Engineer: Which surface of the target does this binder cover?

Analyst: A helical stretch of a YciI family protein from Solirubrobacterales, with charged, polar and hydrophobic side chains side by side. The structures and every change in binding we discuss are predictions, not measurements.

Engineer: The target sequence, possibly a single domain, is: MFVLSLTYIVDLEEVDRVRDDHLAWISTQYEAGRFIASGPKVPRTGGVILAKAMPRDELDEVIASDPFTREGIATYNVAQFTATTTADELAALQERV

The starting nanobody is: QVQLVESGGGVVQAGGSLRLSCAASGSTSNIASMAWYRQAPGNVRRLVAAIISSDGDTNYEDSVRGRFTISRDNAENTVSLQMNSLKPEDTAIYYCNVWTINREDYRLTSSWGQGTQVTVSS

Structure prediction before any mutation:
């Protein structure tokens, strides 16, 4: 699984200008079954996305397609981990080692 | 809240065509994307096709690419799925899905229709 930490590198006016396109893109990633949860950081310095396991080259294409990446709004920090343990209600996300 | 009503399902012979339609009503002003999913017996619900409201960009599952076409009517807030060259493996319940943006807090919310049965006989 992946934890994607987005950091805004422009003023919030520029973030807000691209925000609708970013949110439409987010919805397409939920439709594709790639994203588990996402939302703004507190305080509003970026966002966090929790993504299912996928090949890293697929993840890199997903990141590159984000309007926030294409418009220079945010940078991604990627943490990959193996979800060997989950809460019972999230058992479908468990990864086998 | 968005309410979704699917129509156009039915029984058809292999090689035939069907057109599904999904009408969105209620709080439809902030639709981000519209999609069709399907669920075959004993399987999970899977994406078939999606369309982004702002630019009309589309995405298709590989097994339906070139056979199915998603389209929308912005004036009527409807999304359609034209299904050509149907195969028995296309037999499933087809669901309409819509994502909306809440303008007060920018939360994304998804809504689902009740589903429409498509049966392709061999």

Numbering runs sequentially along each chain, without an antibody scheme. What happens with Ala50→Gly and Leu108→Trp together?

Analyst: The binder's Ala50, in CDR2, grazes target Glu31, while Leu108, in CDR3, rests against target Leu23, Ile26 and Ser27. The variant scores far below the parent, our best design so far, and has no reliable placement. Tryptophan may be too bulky there, but glycine could also loosen CDR2.

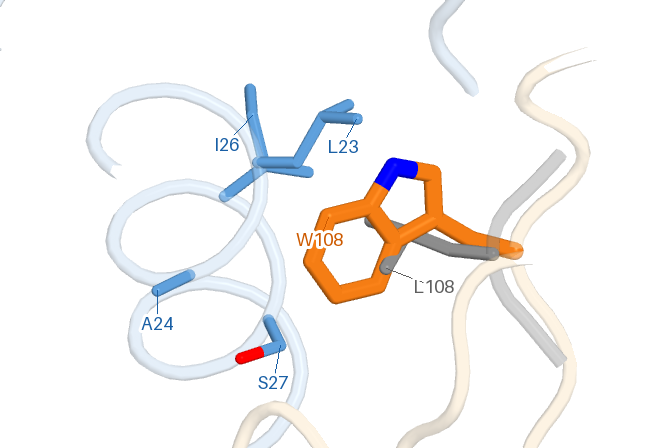
Leu108→Trp, overlaid on the parent's pose near target Leu23, Ile26 and Ser27, with the old side chain gray, the new one orange and target residues blue. The close-ups each come from a single predicted structure, whose polar contacts are dashed; the discussion ignores those that don't recur across predictions.

Engineer: And Arg103→Lys with Tyr106→Gln, both in CDR3?

Analyst: Arg103 forms a salt bridge with target Asp20. Tyr106 hydrogen-bonds to target Arg19 and lies against it and Leu23. This pair falls far below the parent, with its position uncertain. Lysine keeps the charge and glutamine can hydrogen-bond, so the flat shapes of the original groups may matter.

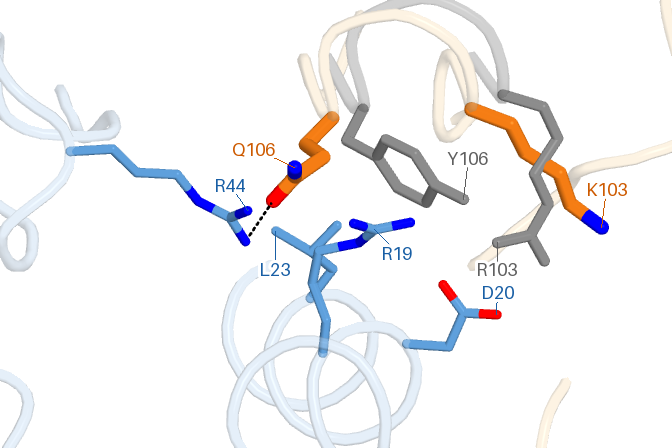
Arg103→Lys and Tyr106→Gln near target Arg19, Asp20 and Leu23.

Engineer: What about Ile52→Gln and Asp105→Glu?

Analyst: Ile52, in CDR2, leans on target Thr28; Asp105, in CDR3, has no lasting target contact. The variant scores below the parent and finds no clear pose. Losing hydrophobic packing on the threonine is a plausible cause, though the mutations aren't separated.

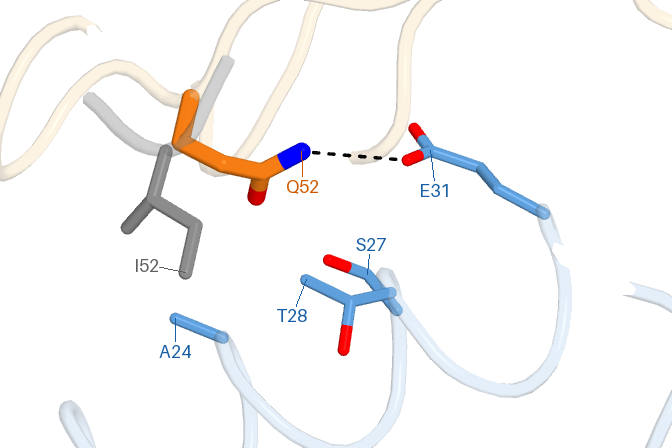
Ile52→Gln near target Thr28 and Glu31.

Engineer: Suppose we combine Ser33→Lys with Ile52→Gly.

Analyst: Ser33, in CDR1, hydrogen-bonds to target Ser27 and Glu31, and Ile52 covers Thr28. The result lands far below the parent, without a trustworthy pose. Lysine might be too long for the serine's place despite the nearby acid, and glycine offers Thr28 no side chain.

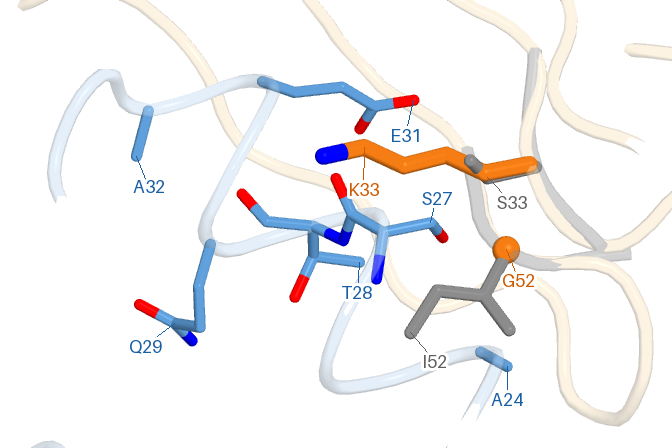
Ser33→Lys and Ile52→Gly, overlaid on the parent's pose near target Ser27, Thr28 and Glu31.

Engineer: How does Trp99→Phe fare alone?

Analyst: This CDR3 tryptophan spans target Ser27, Tyr30 and Glu31. Phenylalanine scores far below it, and the binder's placement becomes doubtful. Being aromatic is evidently not enough; the broader indole ring probably covers this patch better.

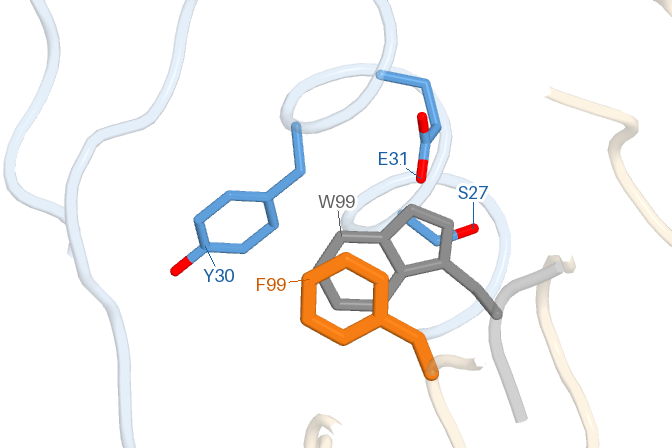
Trp99→Phe near target Ser27, Tyr30 and Glu31.

Engineer: And Ala50→Ser with Ile101→Leu?

Analyst: Ala50 just reaches target Glu31, and Ile101, in CDR3, sits against target Leu23. Together the mutations score below the parent and leave the pose unresolved. Either the added hydroxyl or the shifted branching could disturb a close fit.

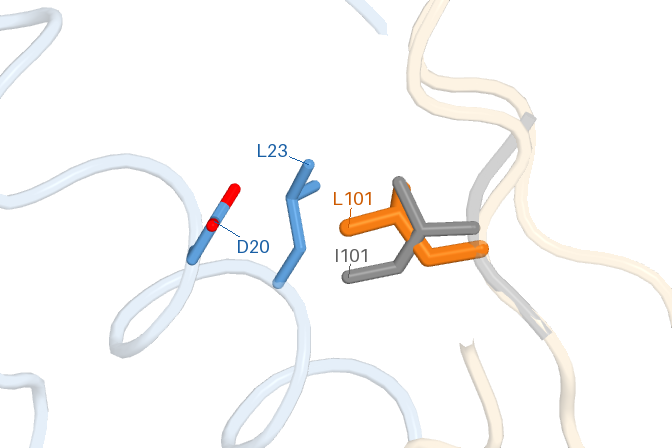
Ile101→Leu near target Asp20 and Leu23.

Engineer: What does Ile101→Trp do?

Analyst: It changes that same hydrophobic contact with target Leu23. The variant comes out far below the parent, with no dependable pose. Tryptophan is also hydrophobic, so its size or shape is the likelier problem.

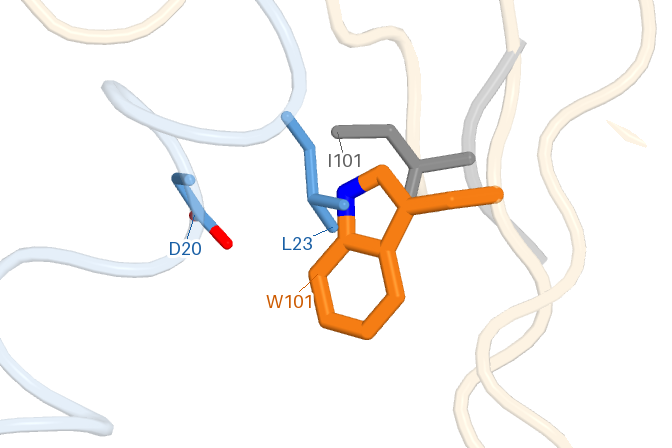
Ile101→Trp near target Asp20 and Leu23.

Engineer: And Tyr106→Gly?

Analyst: That removes the side chain touching target Arg19 and Leu23. It scores far below the parent, and no convincing complex emerges. Glycine supplies neither ring packing nor a side-chain hydrogen bond, and may make CDR3 floppier.

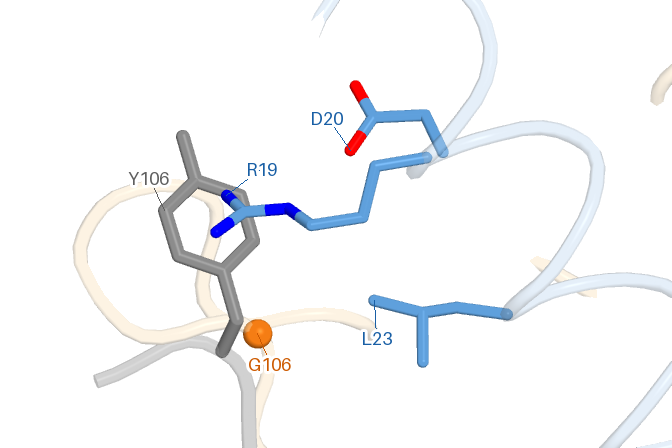
Tyr106→Gly near target Arg19, Asp20 and Leu23.

Engineer: What about Thr109→Ser?

Analyst: Thr109, in CDR3, makes no persistent contact with the target. Serine scores below the parent, with an uncertain pose. The contacts don't explain this, though threonine's branching might help shape the loop.

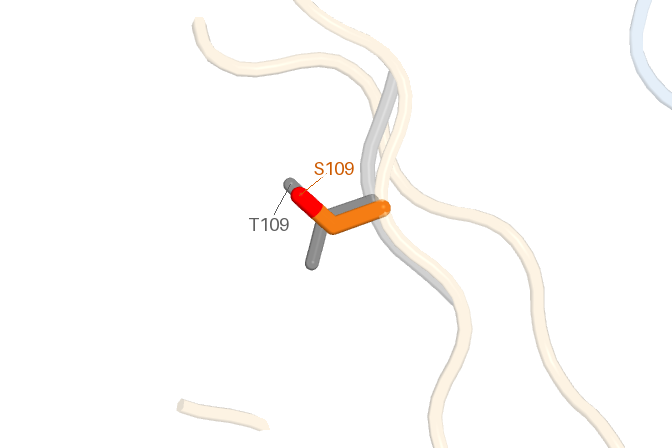
Thr109→Ser, with no target residue close enough to show.

Engineer: How about Ile101→Tyr with Tyr106→Val?

Analyst: Both original residues touch target Leu23, and Tyr106 also engages Arg19. The variant sits far below the parent and cannot be placed reliably. A ring at 101 may crowd the site, while valine at 106 cannot offer the arginine a side-chain hydrogen bond.

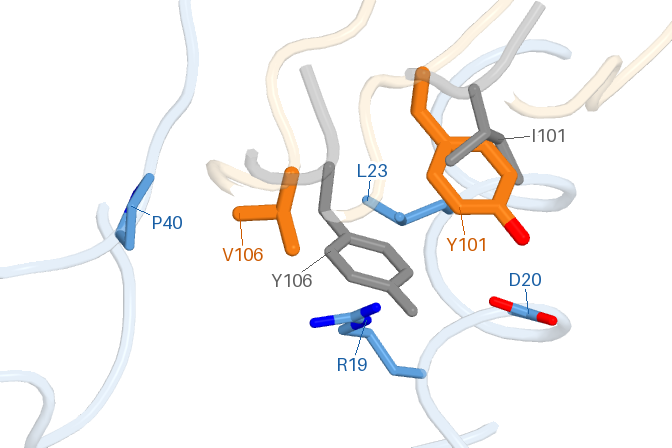
Ile101→Tyr and Tyr106→Val near target Arg19, Asp20 and Leu23.

Engineer: And Ser33→Asn with Leu108→Tyr?

Analyst: Ser33 bonds to target Ser27 and Glu31, while Leu108 nestles against Leu23, Ile26 and Ser27. This combination scores far below the parent, its pose unsettled. Both replacements are larger and either might fit poorly.

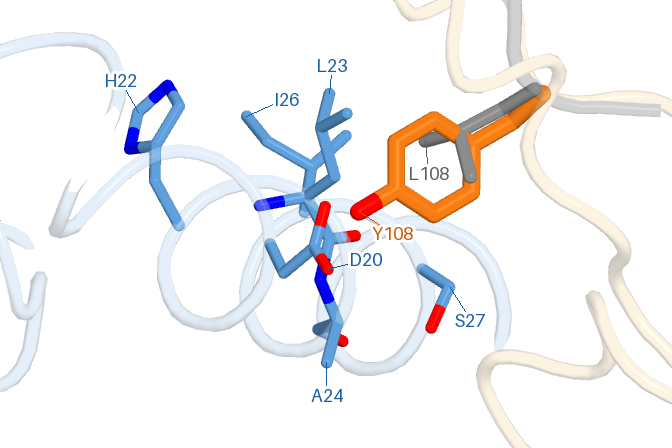
Leu108→Tyr, overlaid on the parent's pose near target Leu23, Ile26 and Ser27.

Engineer: What about Tyr106→Glu with Leu108→Ser?

Analyst: The original pair shares target Leu23, with Tyr106 extending to Arg19 and Leu108 to Ile26 and Ser27. The variant drops far below the parent, with no credible placement. Glutamate could in principle pair with Arg19, but both mutations remove hydrophobic surface, which probably costs more.

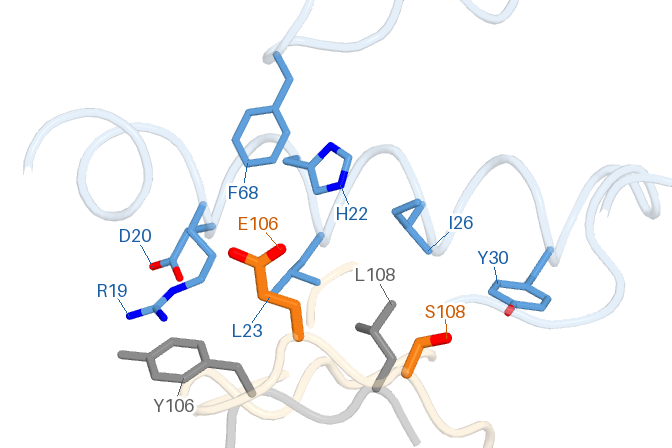
Tyr106→Glu and Leu108→Ser, overlaid on the parent's pose near target Arg19, Leu23 and Ile26.

Engineer: And Ser33→Thr with Asp55→Thr?

Analyst: Ser33 has its hydrogen bonds to target Ser27 and Glu31; Asp55, in CDR2, has no steady partner on the target. The variant scores above the parent and replaces it. Thr33 keeps both bonds, Thr55 remains without steady contact, and the binder's Ala35 loses its packing on Glu31. Thr33 may hold the hydroxyl more firmly, or removing a negative charge may suit this acidic surface. Neither mutation can be credited alone.

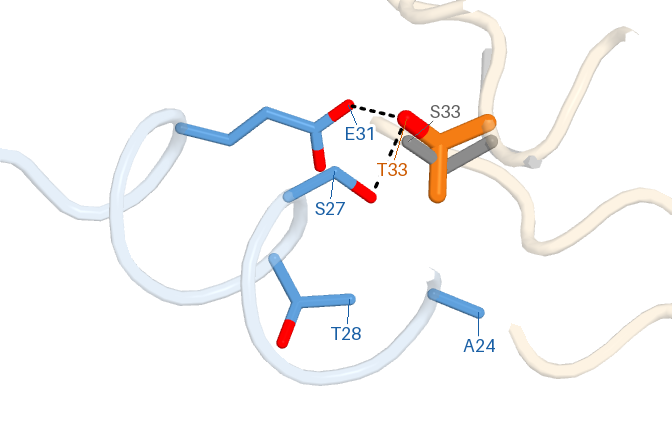
Ser33→Thr near target Ser27, Thr28 and Glu31.

Engineer: With both threonines carried forward, what does Tyr106→His do?

Analyst: Tyr106 still touches target Arg19 and Leu23. Histidine scores about level with the parent, so tyrosine stays. It keeps the hydrogen bond and packing with Arg19 but loses Leu23. That suggests the essential feature is a ring able to hydrogen-bond to the arginine.

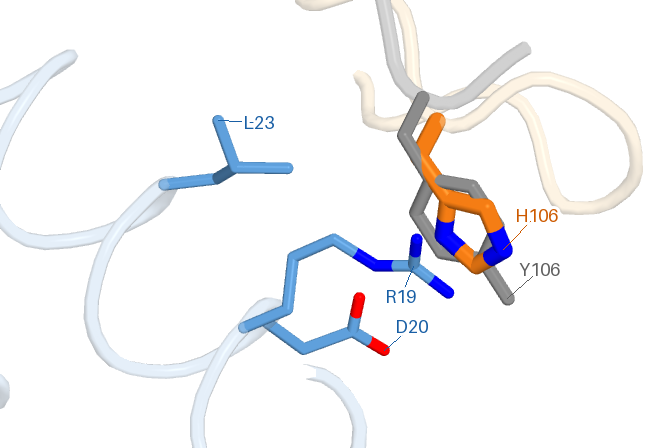
Tyr106→His near target Arg19, Asp20 and Leu23.

Engineer: And Trp99→Pro?

Analyst: Trp99 lies across target Ser27, Tyr30 and Glu31. Proline puts the variant far below the parent, without a well-defined pose. Like phenylalanine, it probably covers too little, and it may also distort the backbone.

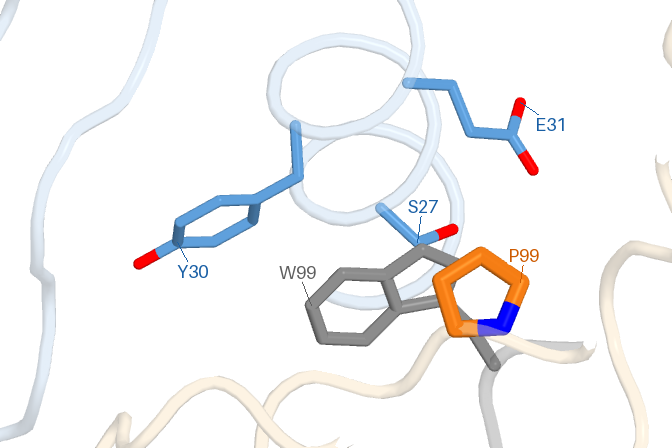
Trp99→Pro, overlaid on the parent's pose near target Ser27, Tyr30 and Glu31.

Engineer: How does Ala50→Gln fare?

Analyst: Ala50 only brushes target Glu31. Glutamine scores far below the parent. It touches Thr28 and Glu31 lightly, while the binder's framework Leu47 loses its packing on Glu31. The longer side chain seems to disrupt a neighbor's contact while adding little of its own.

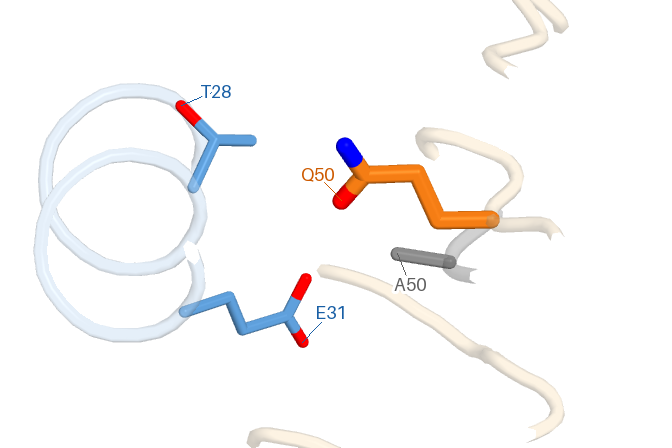
Ala50→Gln near target Thr28 and Glu31.

Engineer: What about Ala35→Tyr with Tyr106→His?

Analyst: Ala35, in CDR1, now only skims target Glu31, and Tyr106 meets Arg19 and Leu23. The pair scores far below the parent, leaving the placement in doubt. Since His106 alone makes little difference, Tyr35 is the likely cause, perhaps by crowding Glu31.

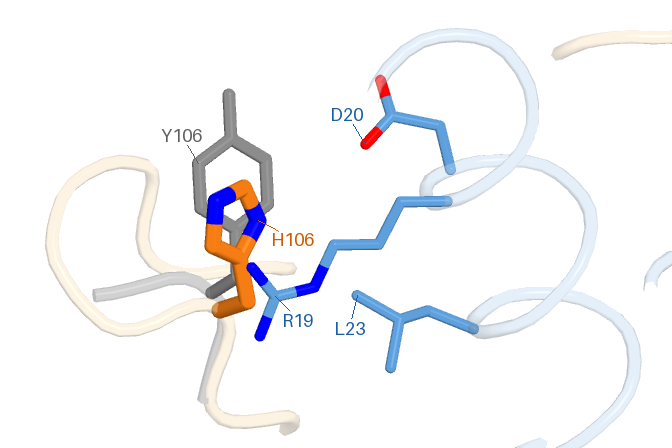
Tyr106→His near target Arg19, Asp20 and Leu23.

Engineer: And Ser54→Arg?

Analyst: Ser54, in CDR2, has no stable contact with the target. Arginine scores far above the parent and is kept. It forms a salt bridge with target Asp21. Its long, positive side chain apparently reaches an acid that serine cannot, which would explain the predicted gain in binding.

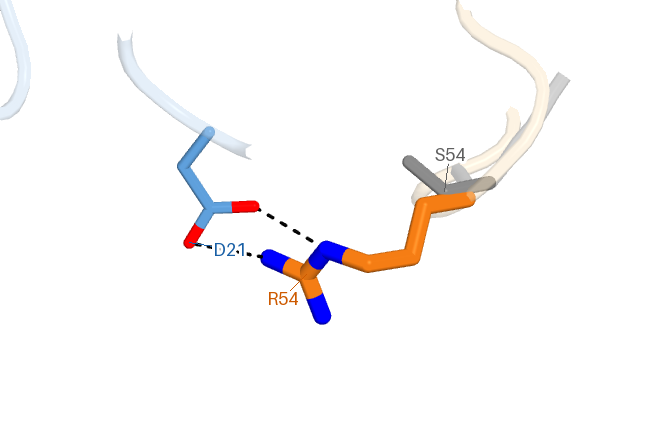
Ser54→Arg near target Asp21.

Engineer: Which design is best overall?

Analyst: The one carrying Ser33→Thr, Ser54→Arg and Asp55→Thr. It scores far above the start, though its predicted interface is only moderately confident. In this model, Thr33 keeps just its hydrogen bond to target Glu31, Ile101 also touches Asp20, and Leu108 no longer rests on Ser27.

Its sequence is: QVQLVESGGGVVQAGGSLRLSCAASGSTSNIATMAWYRQAPGNVRRLVAAIISRTGDTNYEDSVRGRFTISRDNAENTVSLQMNSLKPEDTAIYYCNVWTINREDYRLTSSWGQGTQVTVSS

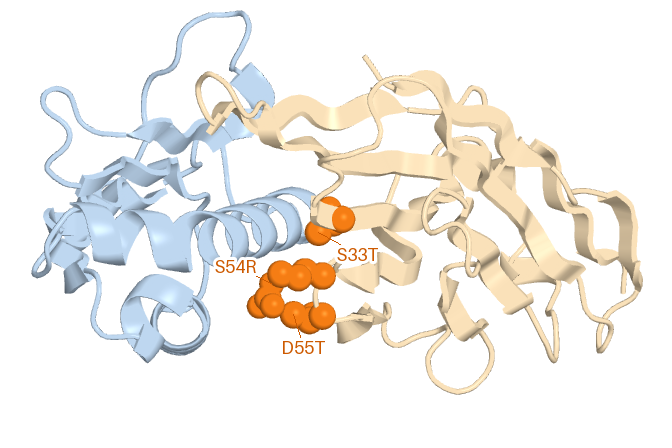
The final complex, with the target pale blue, the binder pale orange and the side chains that differ from the start as orange spheres.

Engineer: So what does this target want from a binder?

Analyst: The predictions favor arginines at binder positions 54 and 103, facing target Asp21 and Asp20, and a hydrogen-bonding ring, tyrosine or histidine, at 106 against Arg19. They favor tryptophan at 99 across Ser27, Tyr30 and Glu31, and branched hydrophobic side chains nearby: Ile101 and Leu108 around target Leu23, and Ile52 on Thr28.

Target Glu31 is served by a small hydroxyl side chain at binder position 33, packing from Leu47, and a hydrogen bond from framework Tyr37 to its backbone. The predictions argue against shrinking Trp99, stripping the ring from 106, or adding bulk at 50, 101 and probably 35. The preferences at 33, 52, 103 and 108 are less certain, since those positions only change in pairs. Even Thr109, without a steady target contact, appears best left alone.